Scientist: The target is an antitoxin Xre/MbcA/ParS-like toxin-binding domain-containing protein from Gammaproteobacteria: MVQSNSSFNIESVSTDEKKTRSTGLKAALNILEKWSLTNQQMMSILGLKKSQFFKAKSDPFSLAVSNDLLERISLVLNIHGALRTVFNNPELVYGFMTSQNHNTFFEGRAPIDVIEGGNFGSLYDVYHRVNALRGGHWQ

The starting nanobody, numbered sequentially, is: QLQLVESGGGLVQAGGSLRLSCTASGSTLGMGWFRQGPGKEREFVAYIRVSDGGTYYADSVKGRFTISRDNAKNTLYLQMNSLKSEDTAVYYCAALSVRNIGQIVWGKGTRVTVSS

Predicted structure:
Amino acid sequence: MVQSNSSFNIESVSTDEKKTRSTGLKAALNILEKWSLTNQQMMSILGLKKSQFFKAKSDPFSLAVSNDLLERISLVLNIHGALRTVFNNPELVYGFMTSQNHNTFFEGRAPIDVIEGGNFGSLYDVYHRVNALRGGHWQ
Amino acid sequence: QLQLVESGGGLVQAGGSLRLSCTASGSTLGMGWFRQGPGKEREFVAYIRVSDGGTYYADSVKGRFTISRDNAKNTLYLQMNSLKSEDTAVYYCAALSVRNIGQIVWGKGTRVTVSS
Repeated sequence: MVQSNSSFNIESVSTDEKKTRSTGLKAALNILEKWSLTNQQMMSILGLKKSQFFKAKSDPFSLAVSNDLLERISLVLNIHGALRTVFNNPELVYGFMTSQNHNTFFEGRAPIDVIEGGNFGSLYDVYHRVNALRGGHWQ
Repeated sequence: QLQLVESGGGLVQAGGSLRLSCTASGSTLGMGWFRQGPGKEREFVAYIRVSDGGTYYADSVKGRFTISRDNAKNTLYLQMNSLKSEDTAVYYCAALSVRNIGQIVWGKGTRVTVSS
């Protein structure tokens, strides 16, 4: 059985909500680029096909932002926001994702290596691990 | 705007069960449960995503806790079985905001106390 009203209903989304979603997509794309990801990696993380991805890069306001995409955007923004509360150096904020991490969860992988395949579970796992840093229980 | 109201907390003996509920006043993206034990930092418990209902759990609760959502009632549940004293905490419902992208909205929490 499909959960909720089975999916996203764009007809019920106000013009203000559509603008907010597109602004979020633009912000997420900027963050992903600063994590030094390739286009393929960004597509995988956002769950976008090639045509959708390049449409979004050209004009984030031209792509309808589904609830699935919005959830992925929200997790990217939350990872970044959590890092900003932990690190006060912008290079460390963005560099955390590309640096090898010897925490027991990462096992020497960079956080970007964990999420680059686009599996939603991996994105969520990284999000909650980064969010835990805000509580000081990392290591 | 979006408000989350938890219920179902209480006192329970170790080995017992409780079911927490959280009703959302409007649409959300994924929802989850966090908890804060005495003198501890808030920690992740469980999450359920909006698109396909996929679930994720902290290692400490896997196999004992089950998260679920009734979309018709806009209500999130946490079934907690085989409770241990370390499960004593205030449990918070959380949701990813639809309107404020990147914001987590928090409930006020419901207290769970597990006694011997």

Colleague: The structures and binding effects here may be plausible, but all are computed rather than measured.

Scientist: What does G to A at binder position 30 do?

Colleague: The G30 backbone hydrogen-bonds to target E71. Alanine is predicted to impair binding, so the starting design remains the parent. The variant has no reliable placement, but a side chain may crowd that backbone contact.

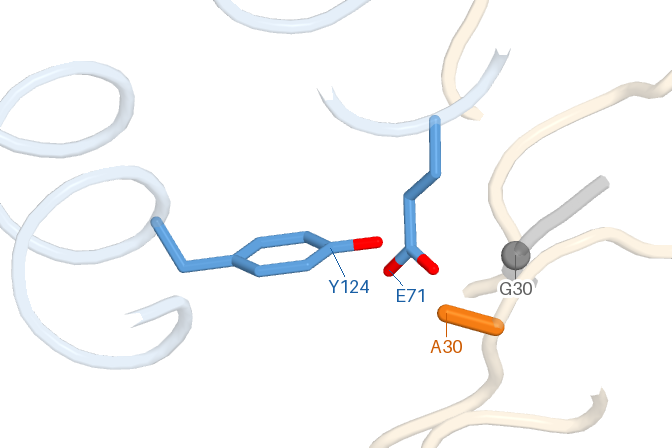
G to A at position 30 near target E71 and Y124, with the old residue gray, the new orange and target residues blue. The close-ups each come from a single predicted structure, whose polar contacts are dashed; the text counts only contacts that most of the models share.

Scientist: And Y to K at position 47?

Colleague: Y47 hydrogen-bonds to target E71 and rests against F120 and Y124. Lysine makes a far poorer predicted binder and is dropped. Its contacts are uncertain, though a flexible, charged chain probably cannot replace a ring against those aromatics.

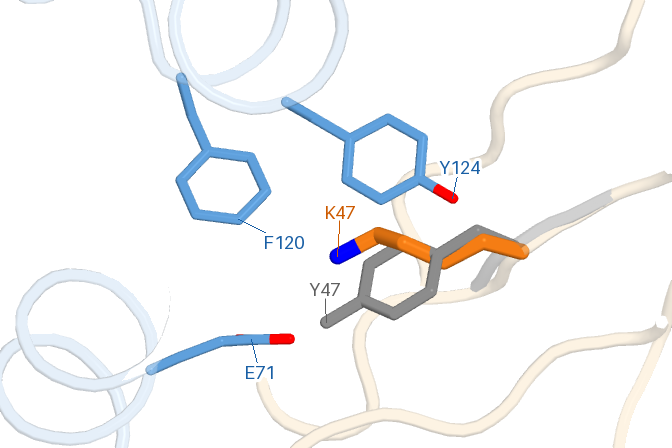
Y to K at position 47, overlaid on the parent's pose, with target E71, F120 and Y124.

Scientist: What about V to L at position 50?

Colleague: V50 touches target E71 and hydrogen-bonds to it through the backbone. Leucine is predicted to be tolerated without benefit, so valine stays. The backbone bond survives, L50 meets target N67 as binder L29 loses it, and binder S51 gains a hydrogen bond to E71. These shifts may roughly cancel.

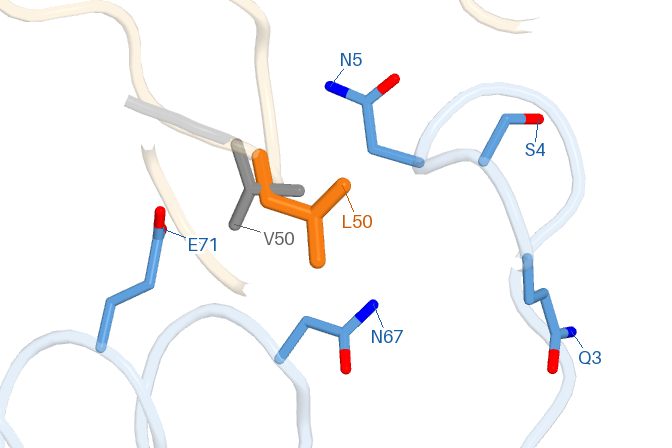
V to L at position 50, with target S4, N67 and E71.

Scientist: How does V to E at position 98 fare?

Colleague: V98 only grazes target E17, R21 and L70. By the model, this variant is much less likely to bind, and it is set aside. No dependable arrangement emerges, and valine's faint contacts do not explain so large an effect.

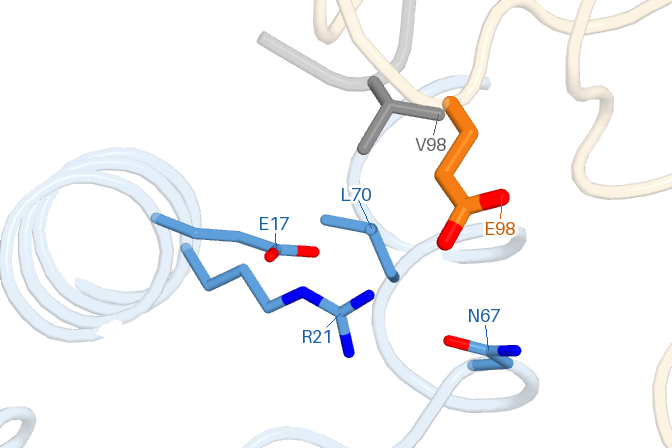
V to E at position 98, with target E17, R21 and L70.

Scientist: What happens with R to E at position 49?

Colleague: R49 forms salt bridges with target D68 and E71, lies against F120 and sits near the similarly charged R72. Glutamate is predicted to be severely damaging. Its placement is unresolved, but it presumably turns attraction to the acidic pair into repulsion.

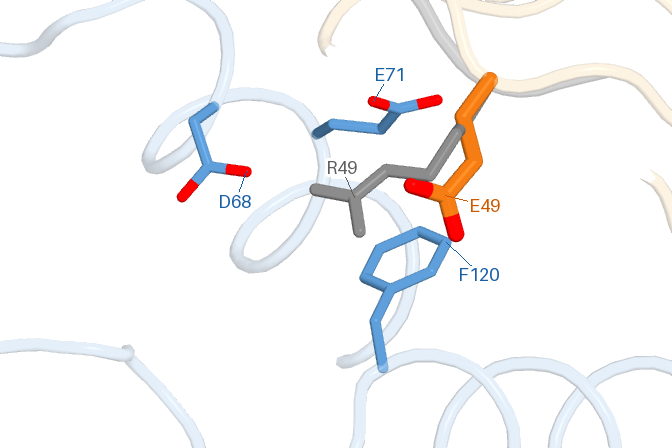
R to E at position 49, overlaid on the parent's pose, with target D68, E71 and F120.

Scientist: And R to F at position 49?

Colleague: This replaces the same salt-bridging arginine, and the modelled interface deteriorates sharply. The new contacts are unclear. A ring could in principle pack against target F120, but cannot pair with the acids.

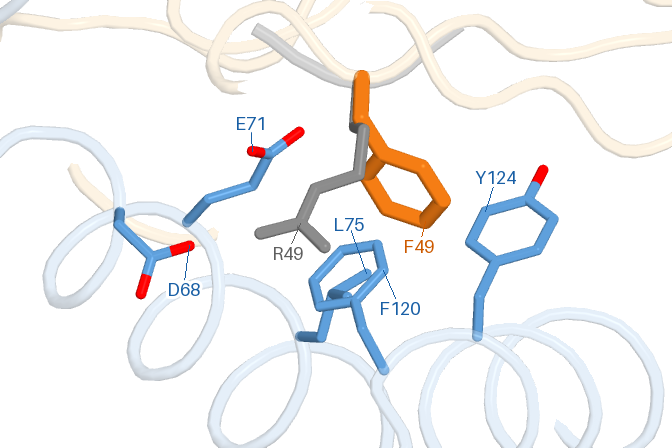
R to F at position 49, overlaid on the parent's pose, with target D68, E71 and F120.

Scientist: What of R to V at position 49?

Colleague: The parent again has arginine reaching target D68, E71 and F120. Valine is predicted to impair binding greatly. It cannot be placed with confidence, and likely lacks both the reach and the charge.

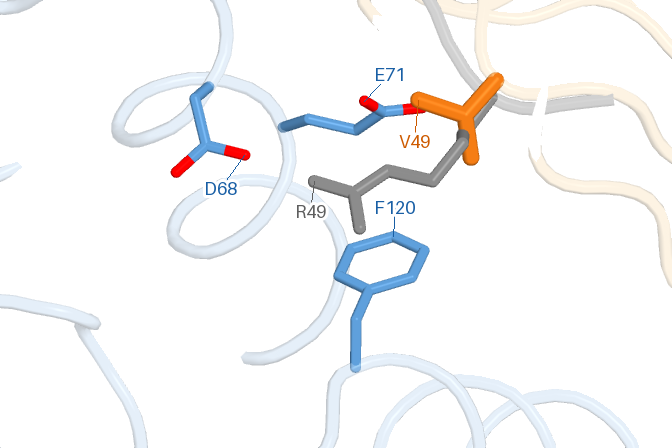
R to V at position 49, overlaid on the parent's pose, with target D68, E71 and F120.

Scientist: And R to Y at position 49?

Colleague: With the same contacts at stake, tyrosine gives a far poorer predicted binder, with no settled geometry. A hydroxyl seems no substitute for positive charge, and R49 stays.

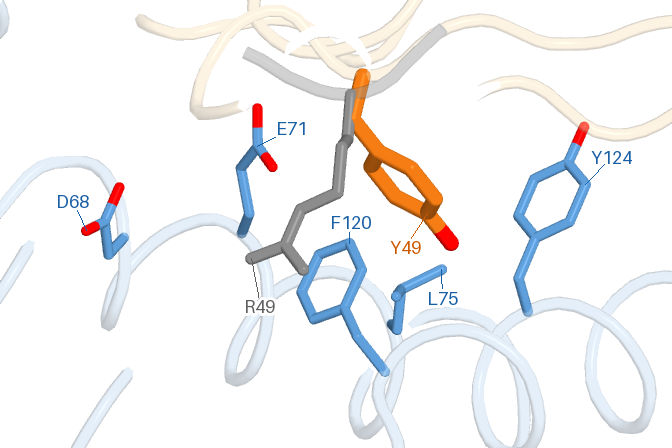
R to Y at position 49, with target D68, E71 and F120.

Scientist: What does L to F at position 29 do?

Colleague: L29 nestles against target N67, L70 and E71. Phenylalanine is predicted to be highly damaging. Its contacts cannot be trusted, but the rigid ring may fit poorly against this helix.

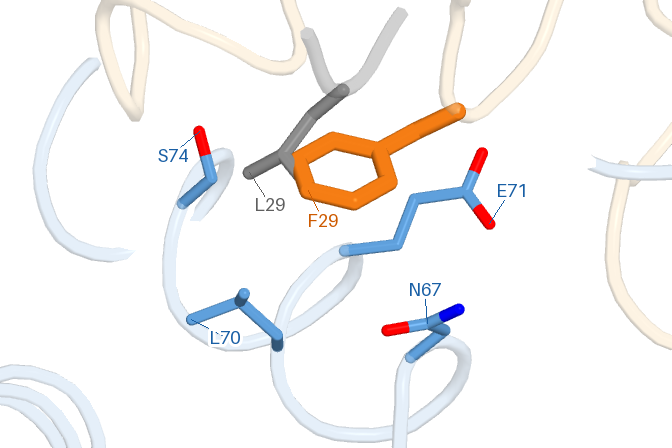
L to F at position 29, with target N67, L70 and E71.

Scientist: How about L to Y at position 29?

Colleague: Tyrosine replaces the same leucine against that helix. The modelled interface deteriorates badly, so leucine remains. The binding mode is uncertain, though aromatic bulk is again a plausible cause.

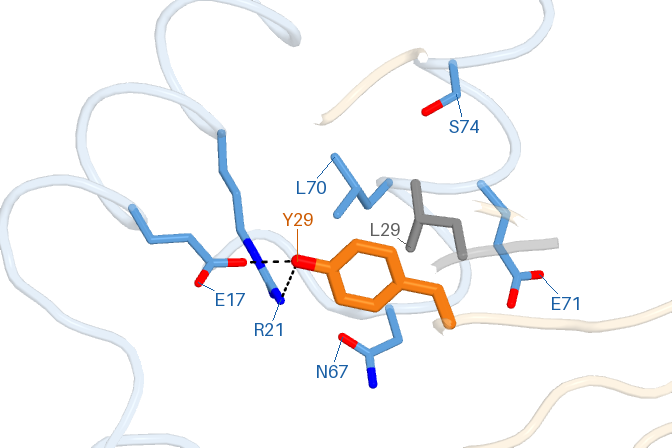
L to Y at position 29, with target N67, L70, E71 and S74.

Scientist: And G to H at position 30?

Colleague: Glycine supplies the backbone bond to target E71. With histidine, the nanobody is far less likely to bind, by the model, and glycine is kept. There is no convincing placement, but a heavier penalty than alanine's fits a shortage of room.

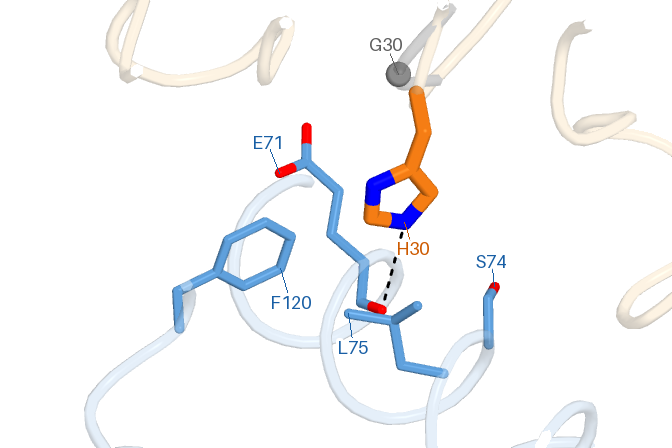
G to H at position 30, with target E71, S74 and L75.

Scientist: What about L to D at position 29?

Colleague: L29 still contacts target N67, L70 and E71. Aspartate is predicted to impair binding severely and is discarded. Its contacts are unknown, but it may sacrifice hydrophobic packing while bringing negative charge near E71.

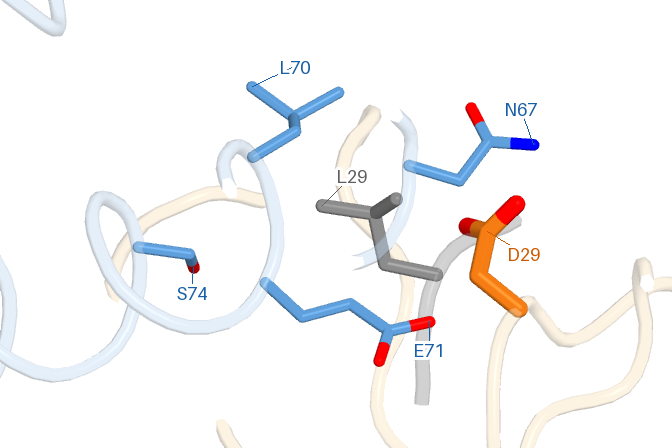
L to D at position 29, with target N67, L70 and E71.

Scientist: How does I to Q at position 104 fare?

Colleague: I104 leans on target N78 and Y127. The variant is a far better predicted binder and becomes the parent. Q104 gives up N78 but keeps its Y127 packing and adds a hydrogen bond there. Elsewhere, binder R49 gains packing against target E71, while L29 loses its packing with N67 and V50 its packing with E71. The amide probably suits a tyrosine, which offers a polar partner as well as a ring.

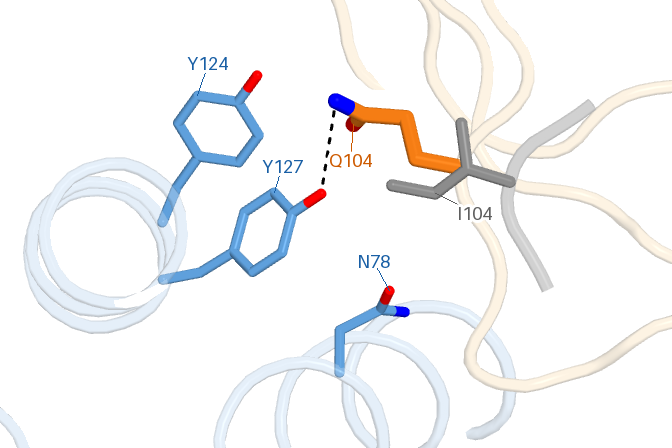
I to Q at position 104, with target N78, Y124 and Y127.

Scientist: And Q to N at position 103?

Colleague: Q103 just brushes target N78. Predicted binding is essentially unchanged, so glutamine stays. Asparagine brushes N78 too, suggesting that neither amide contributes much.

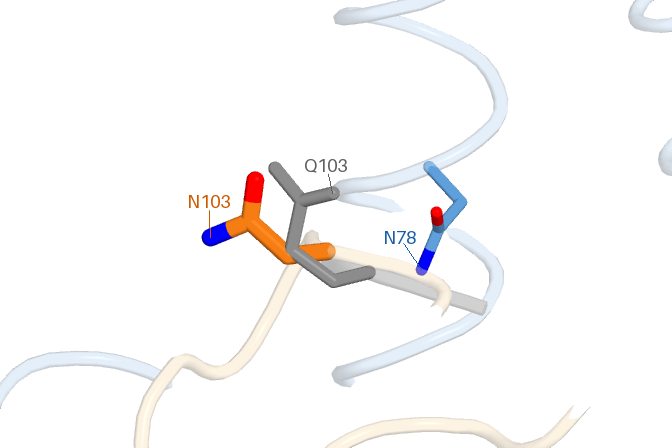
Q to N at position 103, with target N78.

Scientist: What happens with D to S at position 52?

Colleague: D52 has no persistent contact with the target. Serine is predicted to be advantageous and joins Q104 in the parent. It makes no lasting contact either, but binder L29 now packs against target N67, and V50 against N67 and E71, while S51 loses its packing with D68. Removing negative charge near an acidic patch, or resettling the loop, might help; direct contacts do not explain it.

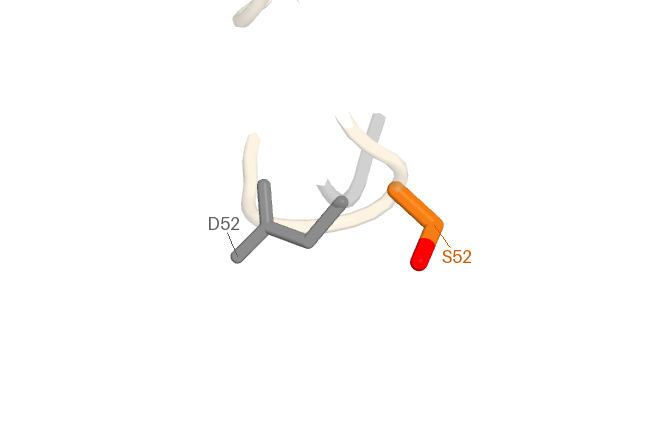
D to S at position 52, with no target residue near enough to draw.

Scientist: What does Q to N at position 103 do in this parent?

Colleague: Q103 still only skims target N78. The substitution is again predicted to be tolerated without gain and is not adopted. N103 makes the same marginal contact, as expected of a peripheral position.

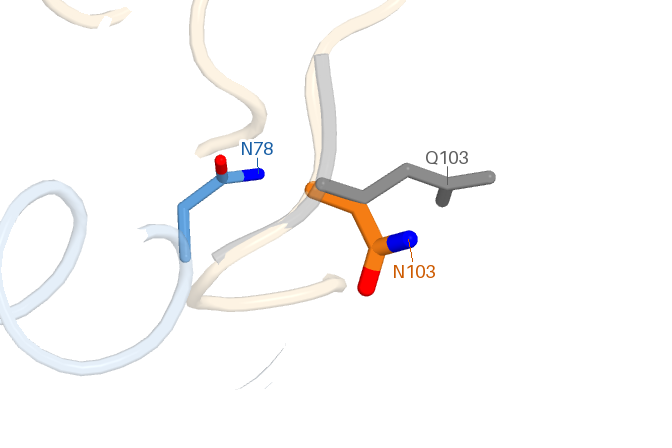
Q to N at position 103, beside target N78.

Scientist: And L to E at position 96?

Colleague: L96 sits against target L75. The modelled interface deteriorates greatly, so leucine stays. E96 merely grazes target S74, L75, N78 and Y124. Binder Y47 loses its hydrogen bond to target E71, R49 its packing there, and L29 its N67 contact. New packing of binder F34 against target W138, and S51 against N67 and D68, does not compensate. A carboxylate probably suits this hydrophobic spot poorly and unsettles the network around E71.

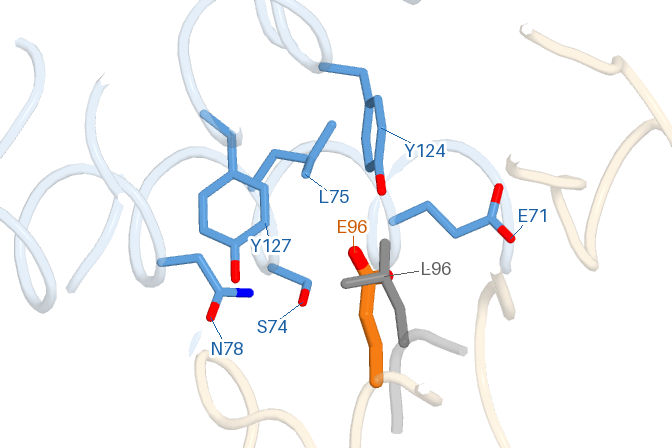
L to E at position 96, with target E71, S74, L75, N78 and Y124.

Scientist: Which design comes out best overall?

Colleague: The one carrying I to Q at position 104 and D to S at position 52. It is a far better predicted binder than the start, with a confidently modelled interface: QLQLVESGGGLVQAGGSLRLSCTASGSTLGMGWFRQGPGKEREFVAYIRVSSGGTYYADSVKGRFTISRDNAKNTLYLQMNSLKSEDTAVYYCAALSVRNIGQQVWGKGTRVTVSS

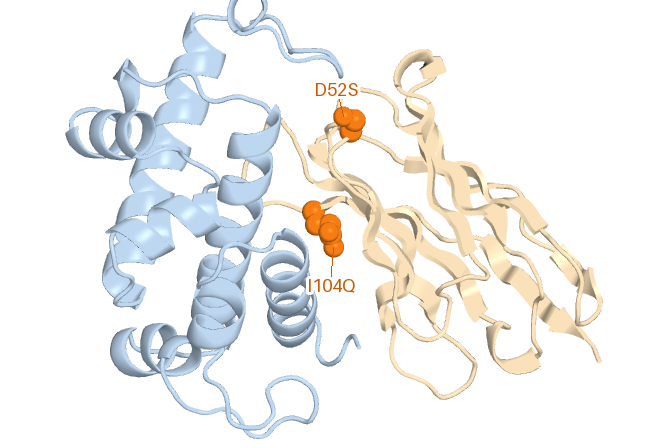
The final complex, with the target pale blue, the binder pale orange and the changed side chains as orange spheres.

Scientist: So what does this target want from a binder?

Colleague: The predictions favor surrounding target E71 with a salt bridge from binder R49 and hydrogen bonds from Y47 and the backbones of G30 and V50, while S51 bonds to target D68. They favor aliphatic side chains at binder positions 29, 96 and 101 against target L70 and L75, and aromatics at 44, 47 and 56 against target F120 and Y124, although 44, 56 and 101 are supported by contacts alone. Glutamine is preferred to isoleucine at binder position 104, facing target Y127, and serine to aspartate at 52. Positions 50 and 103 accept the conservative substitutions tried.

In the binder, the predictions argue against replacing R49, putting lysine at 47, enlarging G30, placing aromatics at 29, or introducing acids at 29, 96 or 98.